Editing a nanobody against a MerR-type domain

The target was an HTH merR-type domain-containing protein from Candidatus Woesebacteria, possibly a single domain of it.

Target sequence: MADEAKKKKVRLDDLPDLLTVREVAEILRVSPLTIKRWGKRGKLPAIRINSRGDRRYKKEAVLWLLGMQEKSE

Starting nanobody, numbered sequentially along the chain: QVQLQESGGGLVQPGGSLTLSCAASGYTFNTIYIGWFRQAPGKENEGVAAIFTDSGSITYADSVKGRFTISRDNAKDTVYLRMNSLKPEDTAIYYCASLNKDSLGYILTSYWGQGTQVTVSS

Co-folded model of the target and the binder:
């Protein structure tokens, strides 16, 4: 079930342009709570898509943040 | 294997301009984005600008919008960051970086250059 993430196994062609909190959590390997905190701080802006405030995240913003989090050992 | 080499950093006065270059070499197939990050002393890395290859989308950090321009050479192996109206807050090491898919199409690998220093002071 879980992919090994040493080199960030992600099937990009299956992902929509707007991602749910759950999808972002799987990609970045952080909790949904952390993702919501980042949205509040401006680190990963959230898009609210309905009156209930459901959140979406641009795939490109998530990928840019993912690449930034990698560092050489 | 992708290798990235930055150049063009230096010392410049506030209000001045610099253009950074990033030469990519090695296997650059399946690049998702190539762009620039920076790290000032005592601060975390932050994204500056990126070009996403499939969509052609360009993204800038809010702090540099209107002042910095990312562009790509027609030969496709060099990316530029033109920095205008430079401020002391722009002082940092600037890194070129890319995010690539592997040959199987789903493992992501990030590549980073060594960095080039930009210093903006009187």
């Amino acid at each position: 079930m879980a992919d090994e993430a040493k080199k960030k196994k992600v099937r990009l062609d299956d992902l929509p342009d707007l991602l749910t909190v759950r999808e972002v959590a799987e990609i970045l390997r952080v909790s949904p709570l952390t993702i919501k905190r980042w949205g509040k701080r401006g680190k990963l802006p959230a898009i609210r898509i309905n009156s209930r405030g459901d959140r979406r995240y641009k795939k490109e913003a998530v990928l840019w943040l993912l690449g930034m989090q990698e560092k050489s050992e | 294997q992708v290798q990235l080499q930055e150049s063009g950093g230096g010392l410049v006065q506030p209000g001045g301009s610099l253009t950074l270059s990033c030469a990519a070499s090695g296997y650059t197939f399946n690049t998702i984005y190539i762009g620039w990050f920076r790290q000032a002393p005592g601060k975390e890395n932050e994204g500056v600008a990126a070009i996403f290859t499939d969509s052609g989308s360009i993204t800038y950090a809010d702090s540099v919008k209107g002042r910095f321009t990312i562009s790509r050479d027609n030969a496709k192996d060099t990316v530029y960051l033109r920095m205008n109206s430079l401020k002391p807050e722009d002082t940092a090491i600037y890194y070129c970086a890319s995010l690539n898919k592997d040959s199987l199409g789903y493992i992501l690998t990030s590549y980073w250059g060594q960095g080039t220093q930009v210093t903006v002071s009187s």

All structures and binding outcomes here came from calculation, and none was measured.

The first mutant combined Y33I in the nanobody's CDR1 with T59N in CDR2. Both original residues lay against the target's W64. The pair was predicted to be severely damaging, and the mutant could not be placed reliably on the target. A tryptophan offers a broad, flat surface, which a shorter isoleucine and a polar asparagine may have covered poorly.

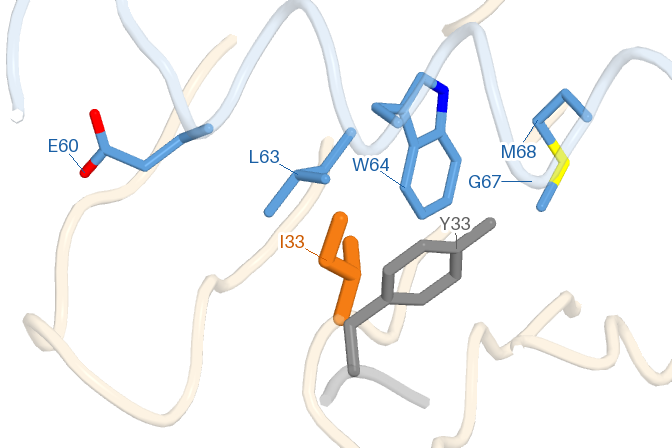
Y33I near the target's L63, W64 and M68, with the old side chain in gray, the new one in orange and target residues in blue. The close-ups each come from a single predicted structure, whose polar contacts are dashed; the description keeps to bonds found in a majority of the models.

The second mutant changed CDR3 with K101R, Y106G and L108G. K101 had touched the target's L12. Y106 and L108 had made backbone hydrogen bonds to the target's V10 and K8, with Y106 also resting on R11, and L108 on V10 and L12. The modelled interaction was essentially unchanged, and the starting design was kept. The glycines only grazed the target, but R101 added a salt bridge to its D13, the binder's L104 gained a backbone hydrogen bond to R11, and I107 settled against L63 and L66. The loop seemed able to rearrange and make up its losses.

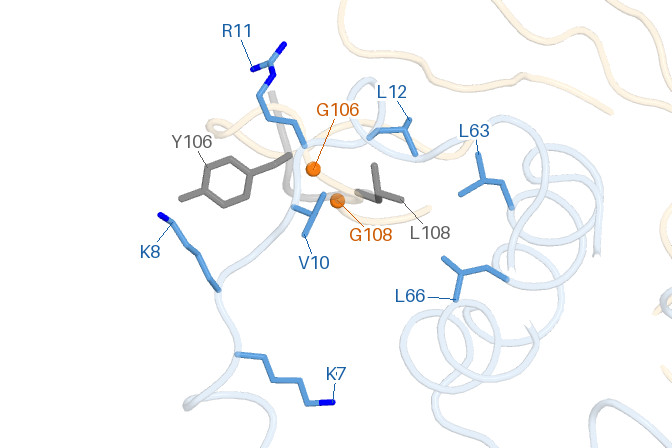
L108G and Y106G with the target's K8, V10, R11 and L12.

Next came Y33F, Y106L and T109Q, at binder positions that had contacted the target's W64, its V10 and R11, and, faintly, its K7. The calculation disfavored this mutant and gave no dependable pose. Phenylalanine keeps tyrosine's ring without the hydroxyl, so that group may have mattered, though either CDR3 edit could also have been responsible.

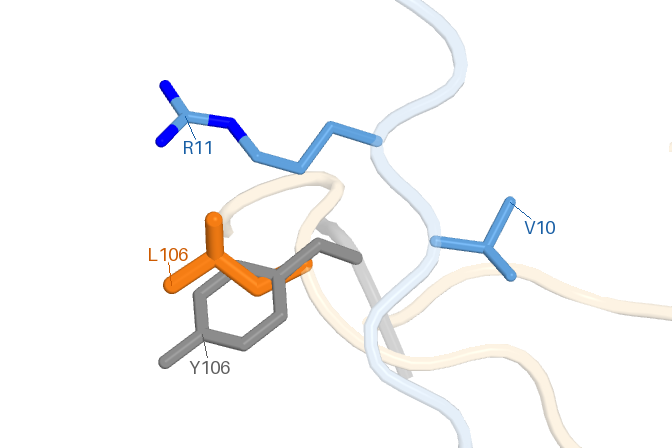
Y106L beside the target's V10 and R11.

Another mutant carried Y33L, I107R and T109Y. Y33 had covered the target's W64, while I107 leaned on its K7 and T109 just brushed that residue. The modelled interaction got weaker, and the binding arrangement was uncertain. Besides removing the ring next to W64, these edits put a positive charge near a lysine-rich stretch of the target, where it may have been repelled.

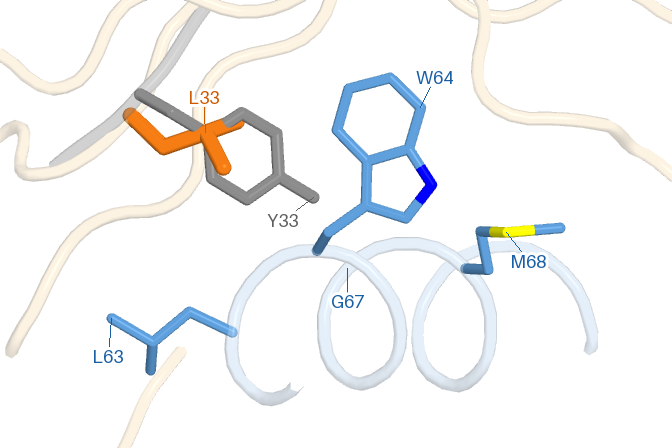
Y33L with the target's L63, W64, G67 and M68.

I107R was then joined by Y33E and L108F. The old residues had met the target at K7, at W64, and along K8, V10 and L12, respectively. This set was strongly disfavored by the calculation, with no trustworthy complex to inspect. Burying a charged glutamate against tryptophan would cost it its surrounding water, a plausible contributor to the loss.

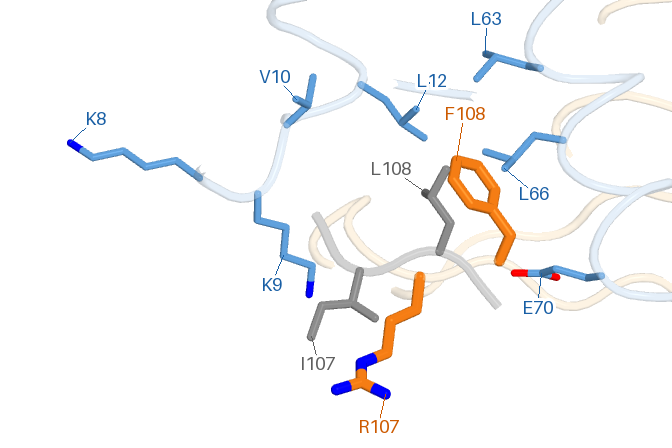
L108F and I107R among target residues including K8, V10, L12 and L63.

L108Y and S110R altered the far end of CDR3, where L108 had lain along the target's K8, V10 and L12, and S110 had touched its E70. They were predicted to be tolerated, without enough gain to be kept. Y108 rested on the target's K7, and R110 found no lasting partner. Elsewhere, the binder's F52, L104 and Y106 picked up contacts with L63, R11 and K9, so CDR3 again appeared to exchange one set of contacts for an equivalent one.

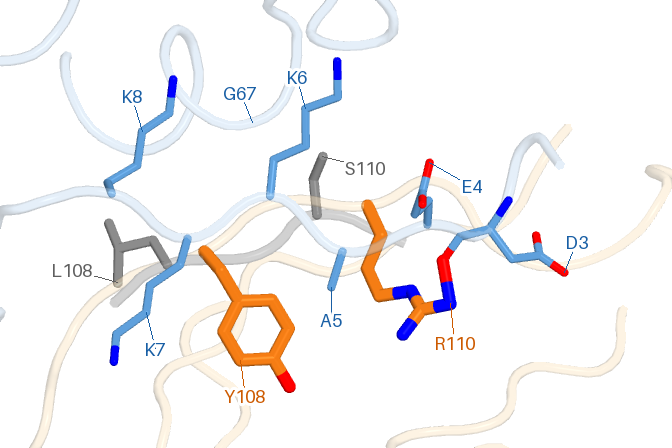
L108Y and S110R with the target's D3 to K8 stretch and G67.

In CDR2, F52W and S57A replaced a ring that sat against the target's E60 and a serine at the edge of the same residue. The calculation disfavored them and left the pose unresolved. Tryptophan may have been too bulky here, and alanine has no hydroxyl to offer a carboxylate.

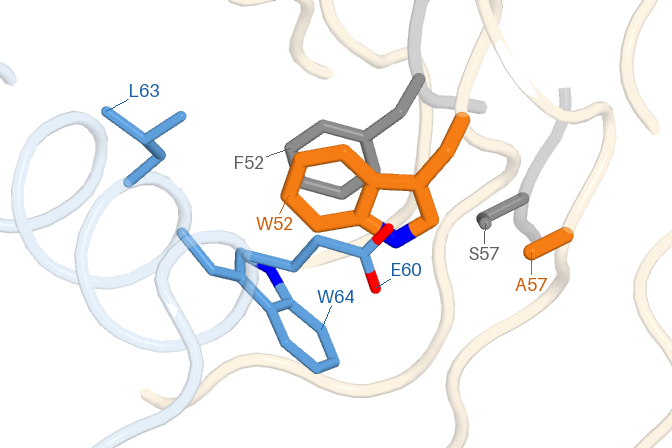
F52W and S57A near the target's E60, L63 and W64.

The following mutant combined I32S, L99S and K101W. The binder's I32 and K101 had both touched the target's L12, and L99 had touched its L63. The edits were predicted to be damaging, and no convincing pose emerged. Small, polar serines probably made poor partners for those leucines, although the added tryptophan could have contributed too.

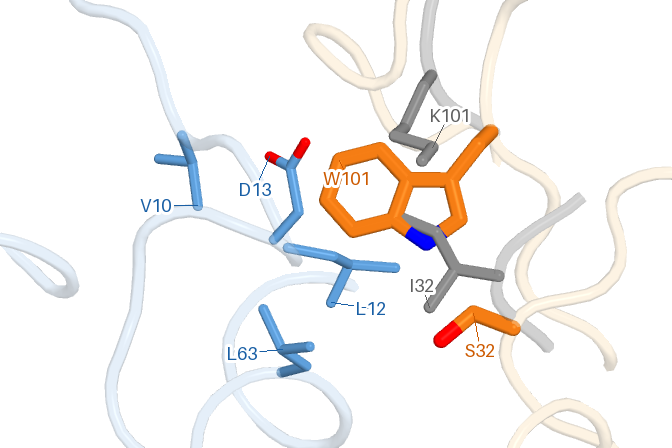
K101W and I32S with the target's V10, L12, D13 and L63.

A50Y and S110Q enlarged two small binder residues, one against the target's W64 and the other against its E70. Modelled binding weakened, and the nanobody's position became uncertain. Since position 110 had already accepted arginine in another mutant, crowding of W64 by the tyrosine seemed the likelier cause.

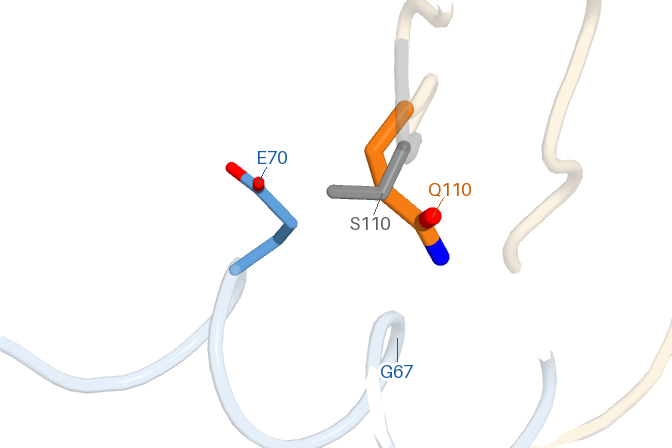
S110Q beside the target's G67 and E70.

Then came T53S and D54S in CDR2, with T109P in CDR3. Neither CDR2 residue had a consistent target contact, and T109 only skimmed the target's K7. The modelled interaction got much stronger, and this mutant became the best design so far, with all three edits carried forward. The serines still had no regular partner, while P109 lay against the target's S72. CDR3 shifted: L108 left the target's L12, and I107 now made the backbone hydrogen bond to V10 and nestled among V10, L12 and L66. Proline may have steadied this loop shape, and removing D54 may have eased repulsion from the target's E60, but no mutant separated these effects.

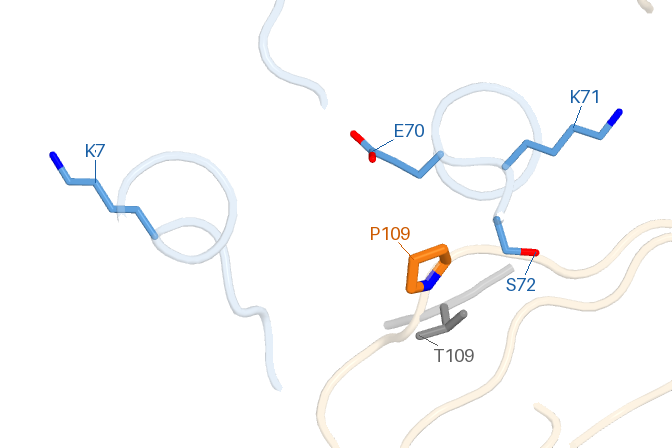
T109P with the target's K7, E70, K71 and S72.

On this new background, S57R and Y106A replaced a serine hydrogen-bonded to the target's E60 and a ring lying on its K9 and R11. The pair was predicted to be damaging. R57 formed a salt bridge with E60, and the binder's K101 formed one with D13, but A106 scarcely reached K9 and V10. Exposed salt bridges often add little, and these may not have repaid the lost aromatic packing.

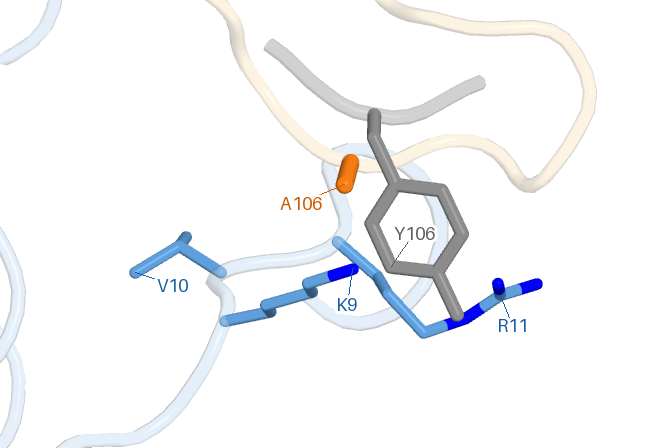
Y106A beside the target's K9, V10 and R11.

F52Y and S55A followed. The binder's F52 had rested on the target's E60 and L63, and S55 had hydrogen-bonded to E60. The modelled interaction became far weaker, with no reliable pose. Alanine could not supply that hydrogen bond, and the extra hydroxyl at position 52 may have had no room.

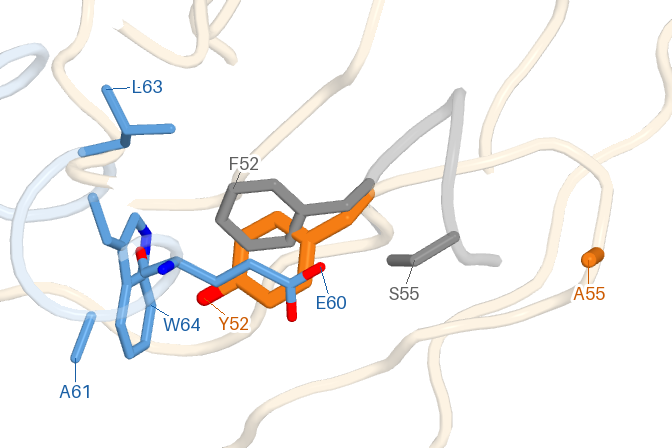
F52Y and S55A, laid onto the earlier design's pose, with the target's E60, A61, L63 and W64.

The edits I32V, Y106F and I107V each trimmed a binder side chain. I32 had touched the target's L12, Y106 its K9 and R11, and I107 its V10, L12 and L66. The calculation disfavored the combination. F106 retained the tyrosine's packing partners, but V32 was left with glancing contacts, and V107 lost its packing on V10 while keeping the backbone bond. The shorter valines probably filled this nonpolar patch less well.

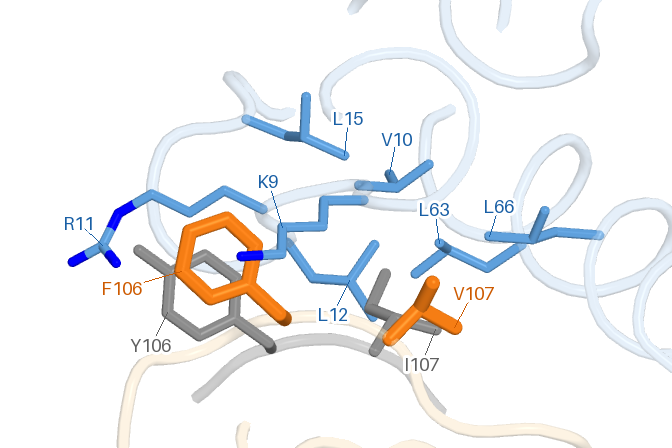
I107V and Y106F with target residues including V10, R11, L12 and L66.

Y33L was next paired with Y106G. In the best design so far, Y33 lay on the target's L63 and W64 and hydrogen-bonded to the W64 backbone, while Y106 covered K9 and R11. Removing both rings was predicted to be highly damaging, and the model settled on no clear complex. Y106G had been tolerated in an earlier combination, which pointed toward Y33L, although CDR3 had since moved.

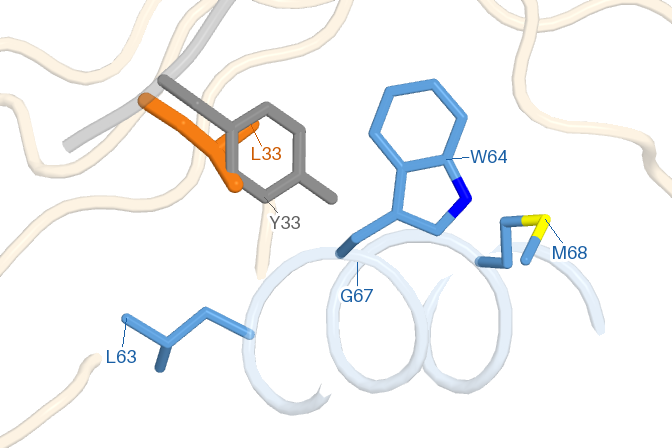
Y33L among the target's L63, W64, G67 and M68.

Another mutant introduced Y33K, S55R and L104F. The old residues had hydrogen-bonded to the target's W64, E60 and R11, respectively, with Y33 also providing packing. Predicted binding fell sharply, and the pose was again in doubt. A charged, flexible lysine was probably a poor substitute for the ring, though the other edits may have added to the cost.

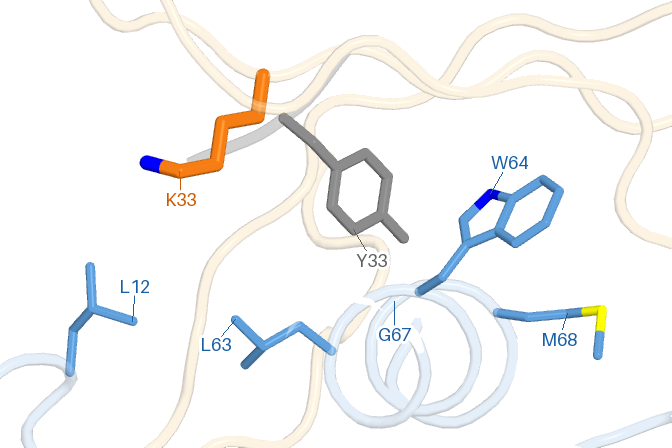
Y33K, laid onto the earlier design's pose, with the target's L12, L63, W64, G67 and M68.

A50G and S55N changed the binder's alanine against the target's W64 and a serine hydrogen-bonded to its E60. They were predicted to be tolerated, and the best design so far stayed in place. N55 preserved the hydrogen bond, suggesting that another small donor could do the job. G50 made only faint contact with W64 and the binder's T59 lost touch with it, at no evident net cost.

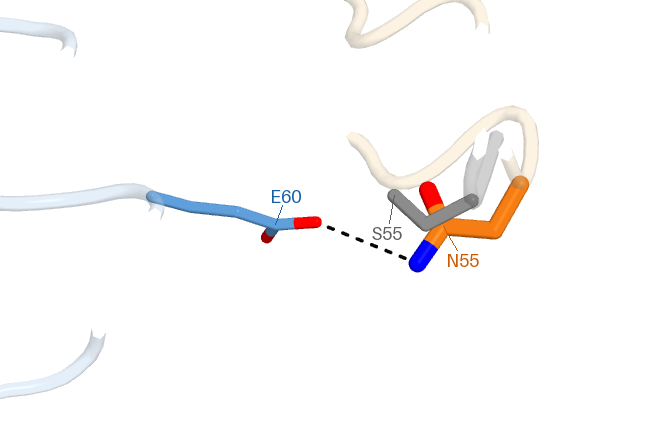
S55N beside the target's E60.

A50L and Y106P came next, replacing binder residues that had rested on the target's W64 and on its K9 and R11. The calculation strongly disfavored this mutant. L50 touched W64, but the binder's Y33 and F37 both lost their hold on it, and Y33 hydrogen-bonded to the backbone of L63 and G67 instead. P106 kept only the R11 contact. The larger leucine may have pushed W64 away from its aromatic partners, with the proline possibly adding to the loss.

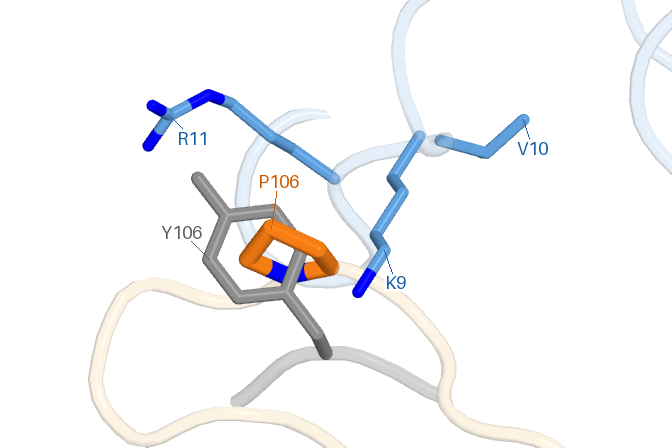
Y106P with the target's K9, V10 and R11.

F29S in CDR1 was combined with T59F in CDR2. F29 had no persistent target contact, and T59 touched the target's W64. The pair was predicted to be advantageous, and both edits were kept. S29 remained out of steady contact, whereas F59 spread across the target's E60, A61 and W64. That wider coverage was the likelier source of the gain, although T59F was never tried alone.

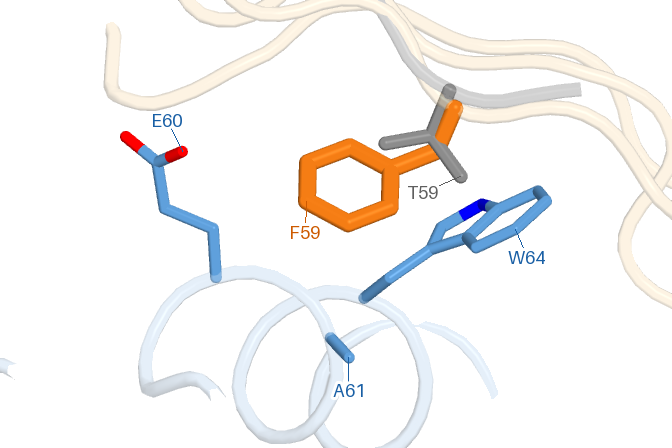
T59F with the target's E60, A61 and W64.

This mutant was the best design overall, carrying F29S, T53S, D54S, T59F and T109P. The calculation favored it far above the starting nanobody, with moderate confidence in the modelled interface.

Final sequence: QVQLQESGGGLVQPGGSLTLSCAASGYTSNTIYIGWFRQAPGKENEGVAAIFSSSGSIFYADSVKGRFTISRDNAKDTVYLRMNSLKPEDTAIYYCASLNKDSLGYILPSYWGQGTQVTVSS

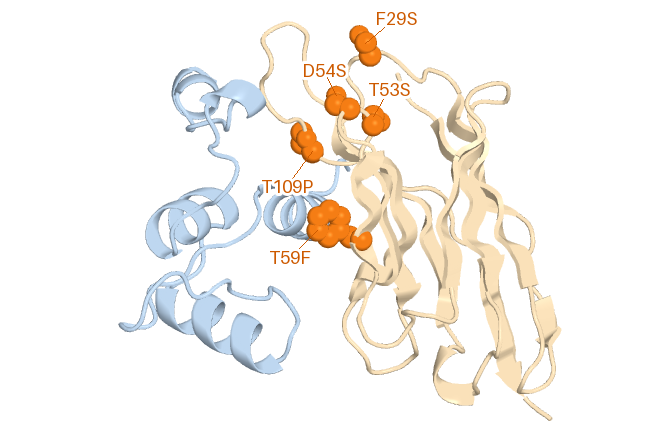
The final complex, with the target in pale blue, the binder in pale orange and side chains that differ from the start as orange spheres.

The predictions favored a binder built around the target's W64, with tyrosine at 33, phenylalanine at 59 and a small residue at 50. Framework F37 joined this group and, with W112, covered the target's M68. Every mutant that replaced Y33 or enlarged A50 fared worse, though always alongside other edits. At the target's E60, the favored arrangement was phenylalanine at 52 with small hydrogen-bond donors at 55 and 57. Mutants with alanine or arginine at either donor position lost ground.

Against the target's V10, L12, L63 and L66, the calculation preferred full-sized nonpolar side chains, supplied by the binder's I32, L99 and I107. CDR3 was more adaptable, but its best modelled form had backbone hydrogen bonds along the target's V10 to L12, an aromatic ring at 106 over K9 and R11, and proline at 109 beside S72. Overall, the predictions favored close packing and preserved hydrogen bonds, and argued against crowding W64, shortening the nonpolar contacts or giving them up for new charges.